Engineer: The target is a VapC family toxin of a type II toxin-antitoxin system from Candidatus Planktophila versatilis: MLLDSSVLIAILNPEDKHHQIAVDSFSESHRYQFSALSITEVLPAAFKAGTSQAVMGKLLQIATEIIALDSQIAELAASIRVSQGLKTPDAIISASATQTKAQLWTLDAKLAKAHKGARLLA

The starting nanobody, numbered sequentially along its chain, is: EVQLVESGGGLVQPGGSLRLSCAASGVTFSTIRMGWFRQAPGKGREFVATHSYFLNSDRTNYADSVKGRFTISRDNAGNSVYLQMNSLRAEDTAVYYCLFLQYLSGNYPRLRVYWGQGTQVTVSS

Folding the sequences together gives this model.
Amino acid sequence: MLLDSSVLIAILNPEDKHHQIAVDSFSESHRYQFSALSITEVLPAAFKAGTSQAVMGKLLQIATEIIALDSQIAELAASIRVSQGLKTPDAIISASATQTKAQLWTLDAKLAKAHKGARLLA
Amino acid sequence: EVQLVESGGGLVQPGGSLRLSCAASGVTFSTIRMGWFRQAPGKGREFVATHSYFLNSDRTNYADSVKGRFTISRDNAGNSVYLQMNSLRAEDTAVYYCLFLQYLSGNYPRLRVYWGQGTQVTVSS
Repeated sequence: MLLDSSVLIAILNPEDKHHQIAVDSFSESHRYQFSALSITEVLPAAFKAGTSQAVMGKLLQIATEIIALDSQIAELAASIRVSQGLKTPDAIISASATQTKAQLWTLDAKLAKAHKGARLLA
Repeated sequence: EVQLVESGGGLVQPGGSLRLSCAASGVTFSTIRMGWFRQAPGKGREFVATHSYFLNSDRTNYADSVKGRFTISRDNAGNSVYLQMNSLRAEDTAVYYCLFLQYLSGNYPRLRVYWGQGTQVTVSS
């Protein structure tokens, strides 16, 4: 499974509205991925709080692979922006899940509707 | 297929020393970051130290709580990482996990994450 940034944030933050459903959906028997872009979306708050190393460690416990943005994923993401009306971060995440043949998990209903076969957790 | 084998944990008195080792078994990989994390009972896994290779230089980072007492090193030929732990304190008691981050190319570029099984370190008088 490839986890959208919204799912990562929900797992990492006990006060997140969707924390419990994200944690309950997570199983250590499964292999999870996320895009390197999600580090850019998740870590700013951790840098401000002085907890970036701890949060990065938790991200590395959640997933077994971090997917880089290469030119092929970027080109696919550009196509998805046009065809699905997604903003750049969501299009990159959708393209990454497509390229890796992973099921996309998200808490964002718009992304779940746009990405065929996505799992909306909430 | 790839396994990390940790060793060197045990029981030690305060002020004592231990040396942890972690070696990758299986195939040889190009590794960009190696490290150590630890987890005390009832707490989350916390960062201890990392060693990374960047622009033909080695870089190390340490948690503030271990700076000056712990030293991370690596064996380039064997894909092994070491943690020399000196001046040990009761608060260093934890399960210590090694971390390898491996860069892979192929159908898509990615960073693959490997964790060791953990080795217990107990500092008690």

Analyst: All structures and changes in binding here are computed predictions, not laboratory measurements.

Engineer: What happens with Y108K and L111T in the nanobody's CDR3?

Analyst: This candidate is predicted to bind far more weakly than the starting design, which remains our template. Tyr108 rests against the target's Ile67 and Thr100, whereas lysine finds no steady partner. Thr111 keeps the backbone hydrogen bond to the target's strand residue Ile66 but loses leucine's packing there. Either loss of nonpolar contact could be responsible.

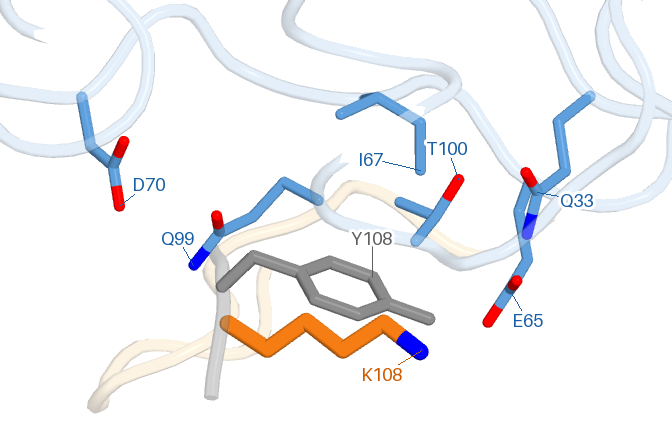
Y108K is shown near target Glu65, Ile67 and Thr100, with the old side chain gray, the new one orange and target residues blue. Only one of the repeated predictions is pictured each time, with dashes for its possible hydrogen bonds; the text follows the consensus of the predictions, so the two can differ.

Engineer: What about R110P with L111I?

Analyst: Predicted affinity decreases sharply, and no reliable binding arrangement emerges. In the template, Arg110 forms a salt bridge with the target's Glu65 and also lies against Ile67. Proline removes the charge and restricts the backbone, while isoleucine branches closer to the backbone than leucine. Either might disturb CDR3's pairing with the target strand.

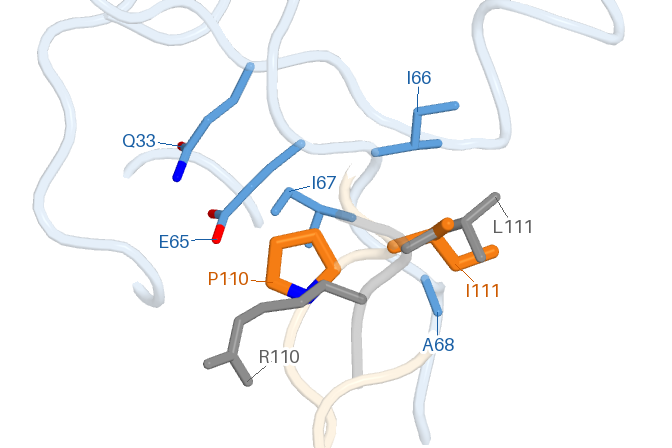
R110P and L111I are overlaid on the template's pose beside target Glu65, Ile66 and Ile67.

Engineer: And L101M with R112H, also in CDR3?

Analyst: The pair ranks lower. Methionine preserves leucine's contact with Leu60 on the target's helix. His112 still reaches the target's Glu65, but through a hydrogen bond instead of arginine's salt bridge. That is the visible difference, though it cannot be separated from the methionine's effect.

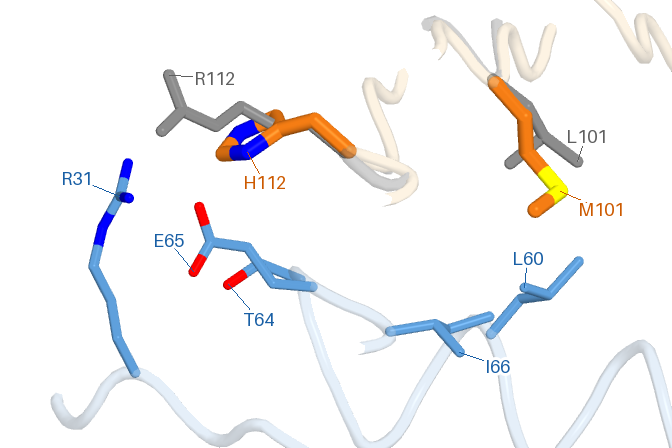
R112H and L101M are shown with target Leu60, Thr64 and Glu65.

Engineer: How do F29G and I32Q in CDR1 fare?

Analyst: Predicted affinity increases, making this the new template. Neither position touches the target consistently before or after, so contacts don't explain the gain. Removing two hydrophobic side chains might change how the loop settles.

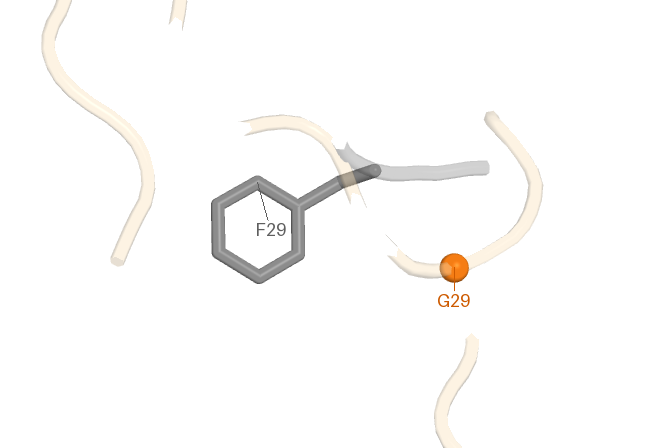
F29G is shown with no target residue close enough to draw.

Engineer: Suppose CDR3 takes Y108G and V113F.

Analyst: That candidate is expected to be a much weaker binder. Glycine gives up tyrosine's packing and only grazes the target's Gln99. Val113 sits against target Leu60 and Thr64, with a backbone hydrogen bond to Thr64. Phenylalanine keeps these and reaches Glu65 and Ile66, but the nanobody shifts: its Phe37 leaves target Gly57, and its Leu99 and Leu101 leave Leu60. The ring may be too bulky, although the missing tyrosine could also be responsible.

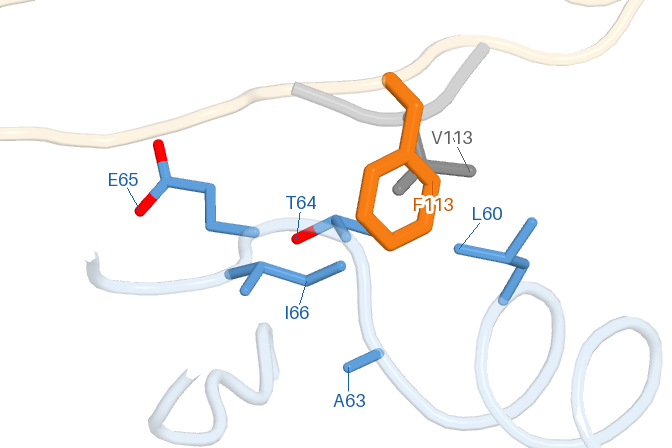
V113F is shown among target Leu60, Thr64, Glu65 and Ile66.

Engineer: What do L55A in CDR2 and V113L do?

Analyst: Together they are predicted to bind more tightly, and both join the template. Position 55 has no steady target contact either way. Leu113 retains valine's contacts and extends to the target's Glu65 and Ile66. In the nanobody framework, Arg45 gains a hydrogen bond involving the backbone with target Gln61, and Asn61 meets target Gln53, while Trp115 loses its hydrogen bond to Leu60's backbone. Leucine plausibly fits this nonpolar site better, but the alanine may contribute.

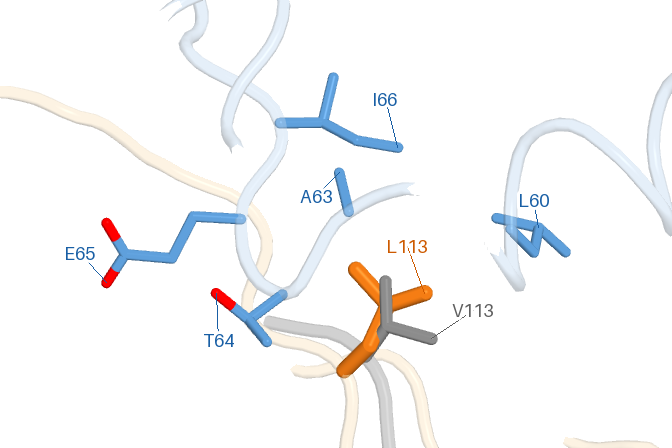
V113L is shown among target Leu60, Thr64, Glu65 and Ile66.

Engineer: What about R33G in CDR1 with L113H?

Analyst: It ranks far lower. Glycine removes Arg33's faint contact with the target's Met56. Histidine adds hydrogen bonds to the backbone of target Leu60 and Ala63, but no longer packs against Glu65 or Ile66, and the nanobody's Arg45 loses its bond to Gln61. Polar bonds may be a poor exchange for leucine's packing, though glycine could also unsettle CDR1.

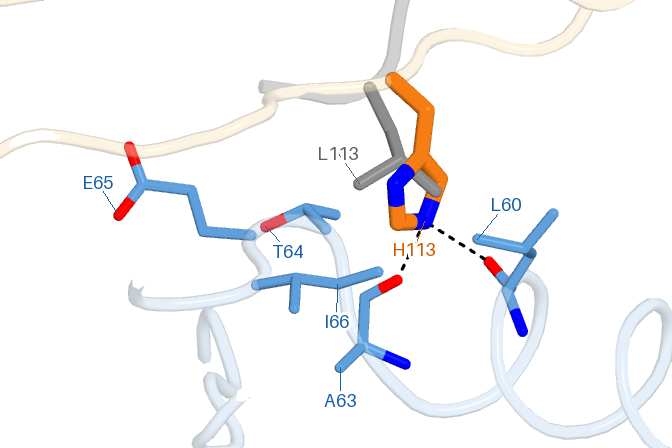
L113H is shown with target Leu60, Ala63, Thr64 and Ile66.

Engineer: And L113F alone?

Analyst: Predicted affinity decreases steeply. The ring keeps leucine's contacts and adds the target's Ala63, and the nanobody's Trp115 regains its hydrogen bond. However, Arg45 loses its bond to target Gln61, while the nanobody's Asn61 and Leu99 come away from Gln53 and Leu60. This mutation is isolated, and it suggests that an aromatic ring here fits at its neighbors' expense.

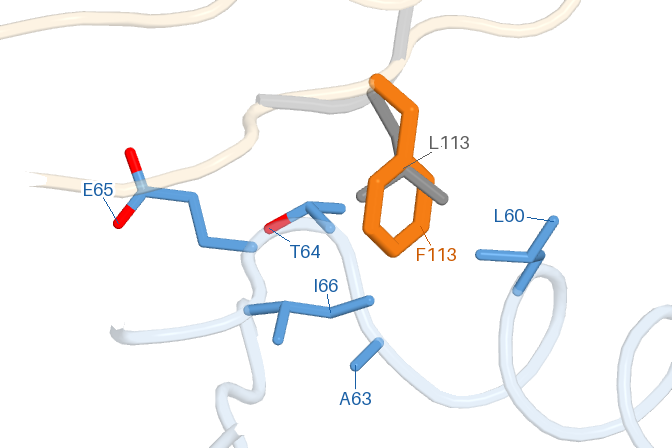
L113F is shown with target Leu60, Ala63, Thr64 and Ile66.

Engineer: How does T50H in CDR2 do with L113S?

Analyst: The candidate is predicted to bind more weakly. His50 packs against and hydrogen-bonds to the target's Gln53, which threonine only brushes. The nanobody's Phe47 gains contact with target Ala54, and Trp115's hydrogen bond returns as Arg45's disappears. Ser113 keeps its backbone bond, but its packing shrinks to target Leu60 alone. Serine may be too small and polar, though histidine's share is unknown.

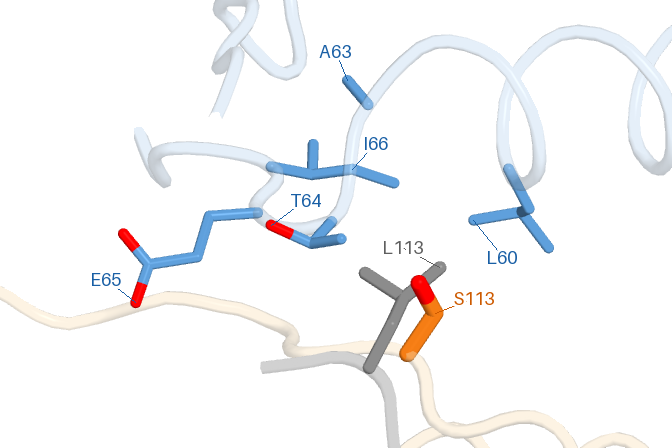
L113S is shown with target Leu60, Thr64 and Ile66.

Engineer: What does Y108S do by itself?

Analyst: It is expected to be a weaker binder. Serine loses the target's Ile67 and only skims Gln99 and Thr100, and the nanobody's neighboring Pro109 stops packing against target Ala68. Tyrosine's broad ring probably both covers this patch and helps seat the loop.

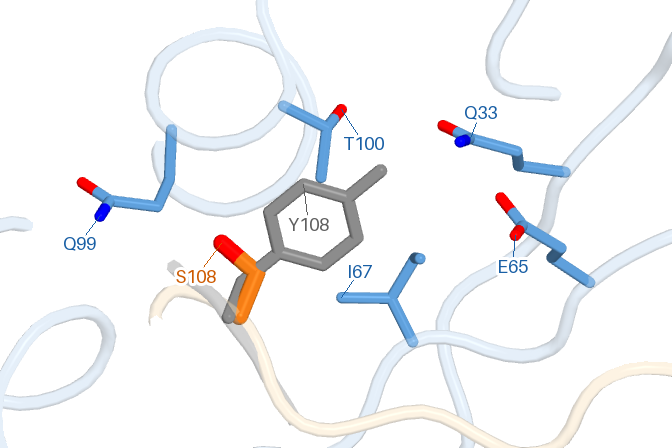
Y108S is shown near target Ile67, Gln99 and Thr100.

Engineer: And S105T, also in CDR3?

Analyst: Predicted affinity is essentially unchanged, so the template keeps serine. Neither side chain holds a contact with the target, so the extra methyl group apparently has little to act on.

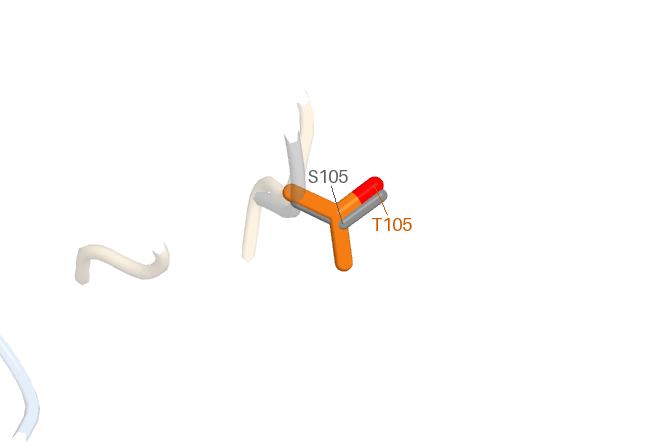
S105T is shown with no target residue close enough to draw.

Engineer: What about Y108W with L113Y?

Analyst: This ranks much lower, with no dependable pose from which to read contacts. Both mutations add bulk, one where Tyr108 meets target Ile67 and Thr100, the other where Leu113 meets target Leu60 and Thr64. Tyrosine at 113 may crowd the site as phenylalanine seems to, leaving tryptophan's own effect uncertain.

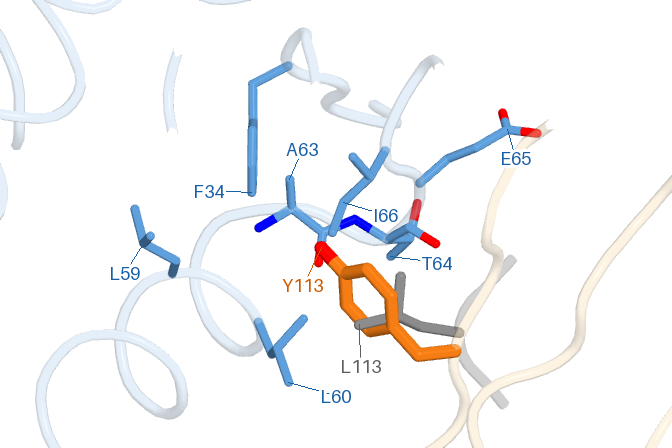
L113Y is shown with target Leu59, Leu60, Thr64 and Ile66.

Engineer: How does L101A fare?

Analyst: It is predicted to bind more tightly and becomes the template. By this stage, Leu101 no longer has a steady hold on the target's Leu60, and alanine makes no lasting contact either. The nanobody's Leu113 even loses its packing against target Glu65 and Ile66, so the contacts don't account for the improvement.

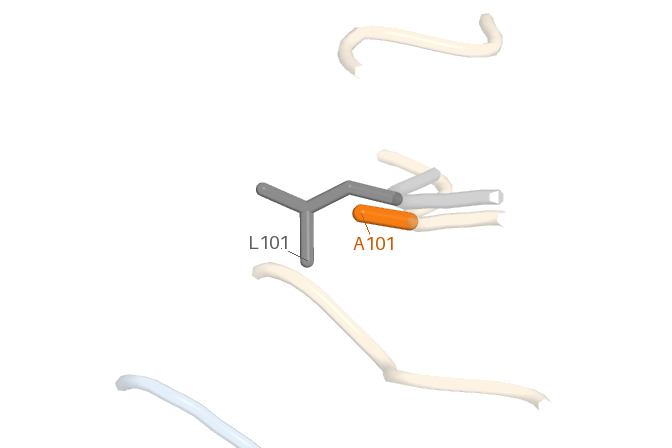
L101A is shown with no target residue close enough to draw.

Engineer: What happens with R112S and L113I?

Analyst: The candidate ranks about level, and the template stays. Serine gives up the salt bridge and only lightly touches the target's Thr64 and Glu65. Isoleucine keeps leucine's contacts and adds target Ile66, while the nanobody's Trp115 gains packing against Leu60. Either the Arg112 salt bridge matters little, or the added packing offsets its loss.

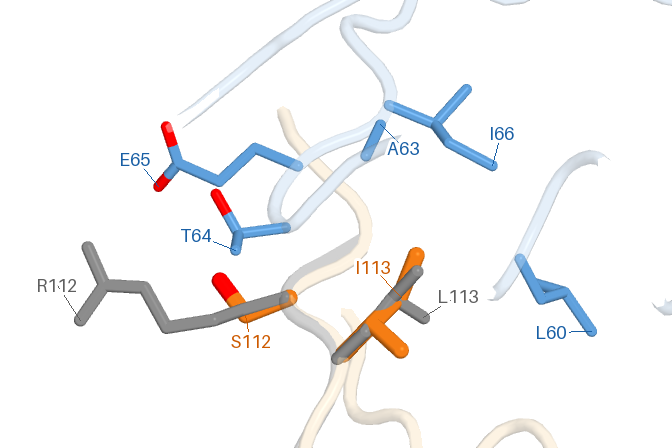
L113I and R112S are shown with target Leu60, Thr64, Glu65 and Ile66.

Engineer: And R110K with L113N?

Analyst: Predicted affinity decreases. Lysine still touches the target's Glu65 but, despite its charge, loses arginine's salt bridge and its contact with Ile67. Asparagine keeps the backbone bond to target Thr64 and trades leucine's packing for hydrogen bonds to the backbone of Leu60 and Ala63. Either mutation could be costly, but again a polar residue at 113 accompanies a lower rank.

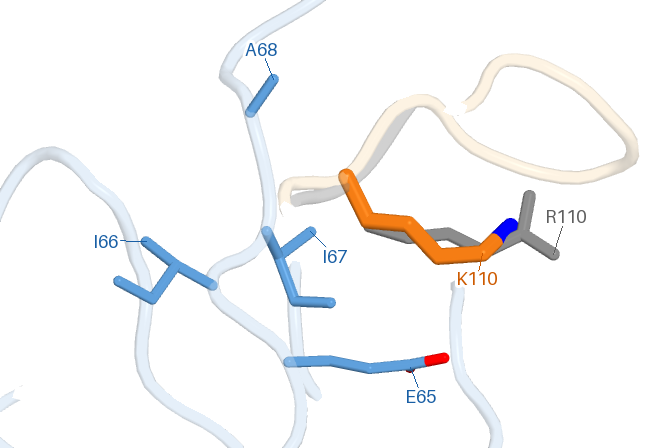
R110K is shown beside target Glu65, Ile66 and Ile67.

Engineer: What does L111R do alone?

Analyst: It is expected to be a far weaker binder, and its placement on the target becomes uncertain. Leu111 both packs against the target's Ile66 and pairs with its backbone. A long, charged side chain probably suits this hydrophobic spot poorly.

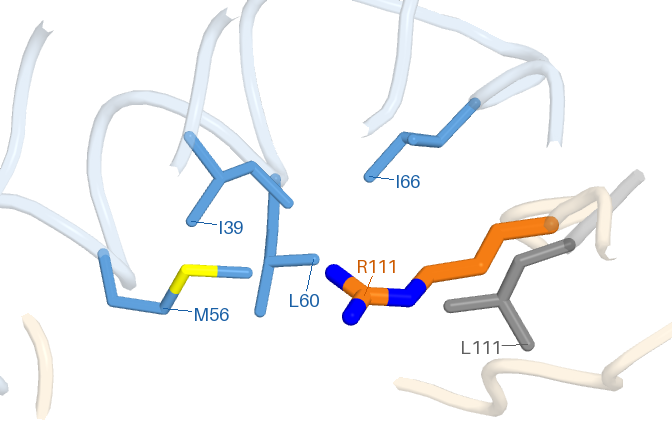
L111R is overlaid on the template's pose near target Ile39, Met56, Leu60 and Ile66.

Engineer: Which design comes out best overall?

Analyst: The template carrying F29G, I32Q, L55A, L101A and V113L. It ranks far higher than the start, and its interface is predicted with confidence. Its sequence is: EVQLVESGGGLVQPGGSLRLSCAASGVTGSTQRMGWFRQAPGKGREFVATHSYFANSDRTNYADSVKGRFTISRDNAGNSVYLQMNSLRAEDTAVYYCLFAQYLSGNYPRLRLYWGQGTQVTVSS

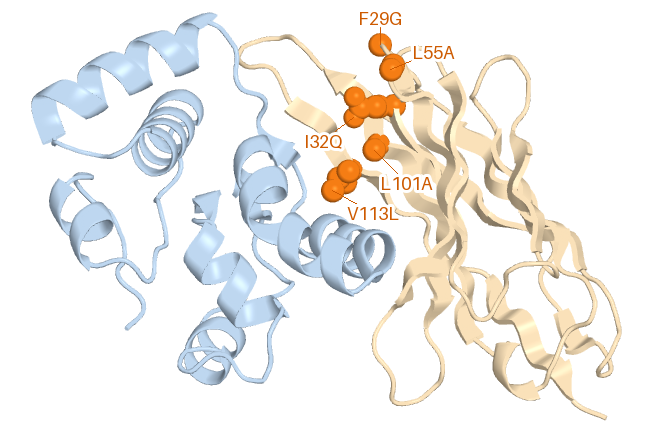
The final complex shows the target in pale blue and the nanobody in pale orange, with side chains that differ from the start as orange spheres.

Engineer: So what does this target want from a binder?

Analyst: The predictions favor a CDR3 running along the target's strand, with the backbones of Pro109, Leu111 and Leu113 hydrogen-bonded to target Ala68, Ile66 and Thr64. Beside it, the nanobody's Phe37, Arg45, Phe47, Asn61, Leu99 and Trp115 cover the target helix from Gln53 to Gln61.

They favor tyrosine at binder position 108, which covers target Ile67 and Thr100 and, in the final design, hydrogen-bonds to Glu65. Position 111 does best with leucine against Ile66, and 113 with a medium-sized aliphatic residue, leucine or perhaps isoleucine, against Leu60 and Thr64. Arg110 and Arg112 both pair with Glu65. Arg110 looks worth keeping, though it never changes alone, while Arg112 appears replaceable alongside Ile113. Alanine is favored over leucine at 101, for reasons the contacts don't reveal.

The predictions argue against a small side chain at 108, a positive charge at 111, and an aromatic ring at 113. Polar residues at 113 and proline at 110 also look unfavorable, although they appear only in paired mutations.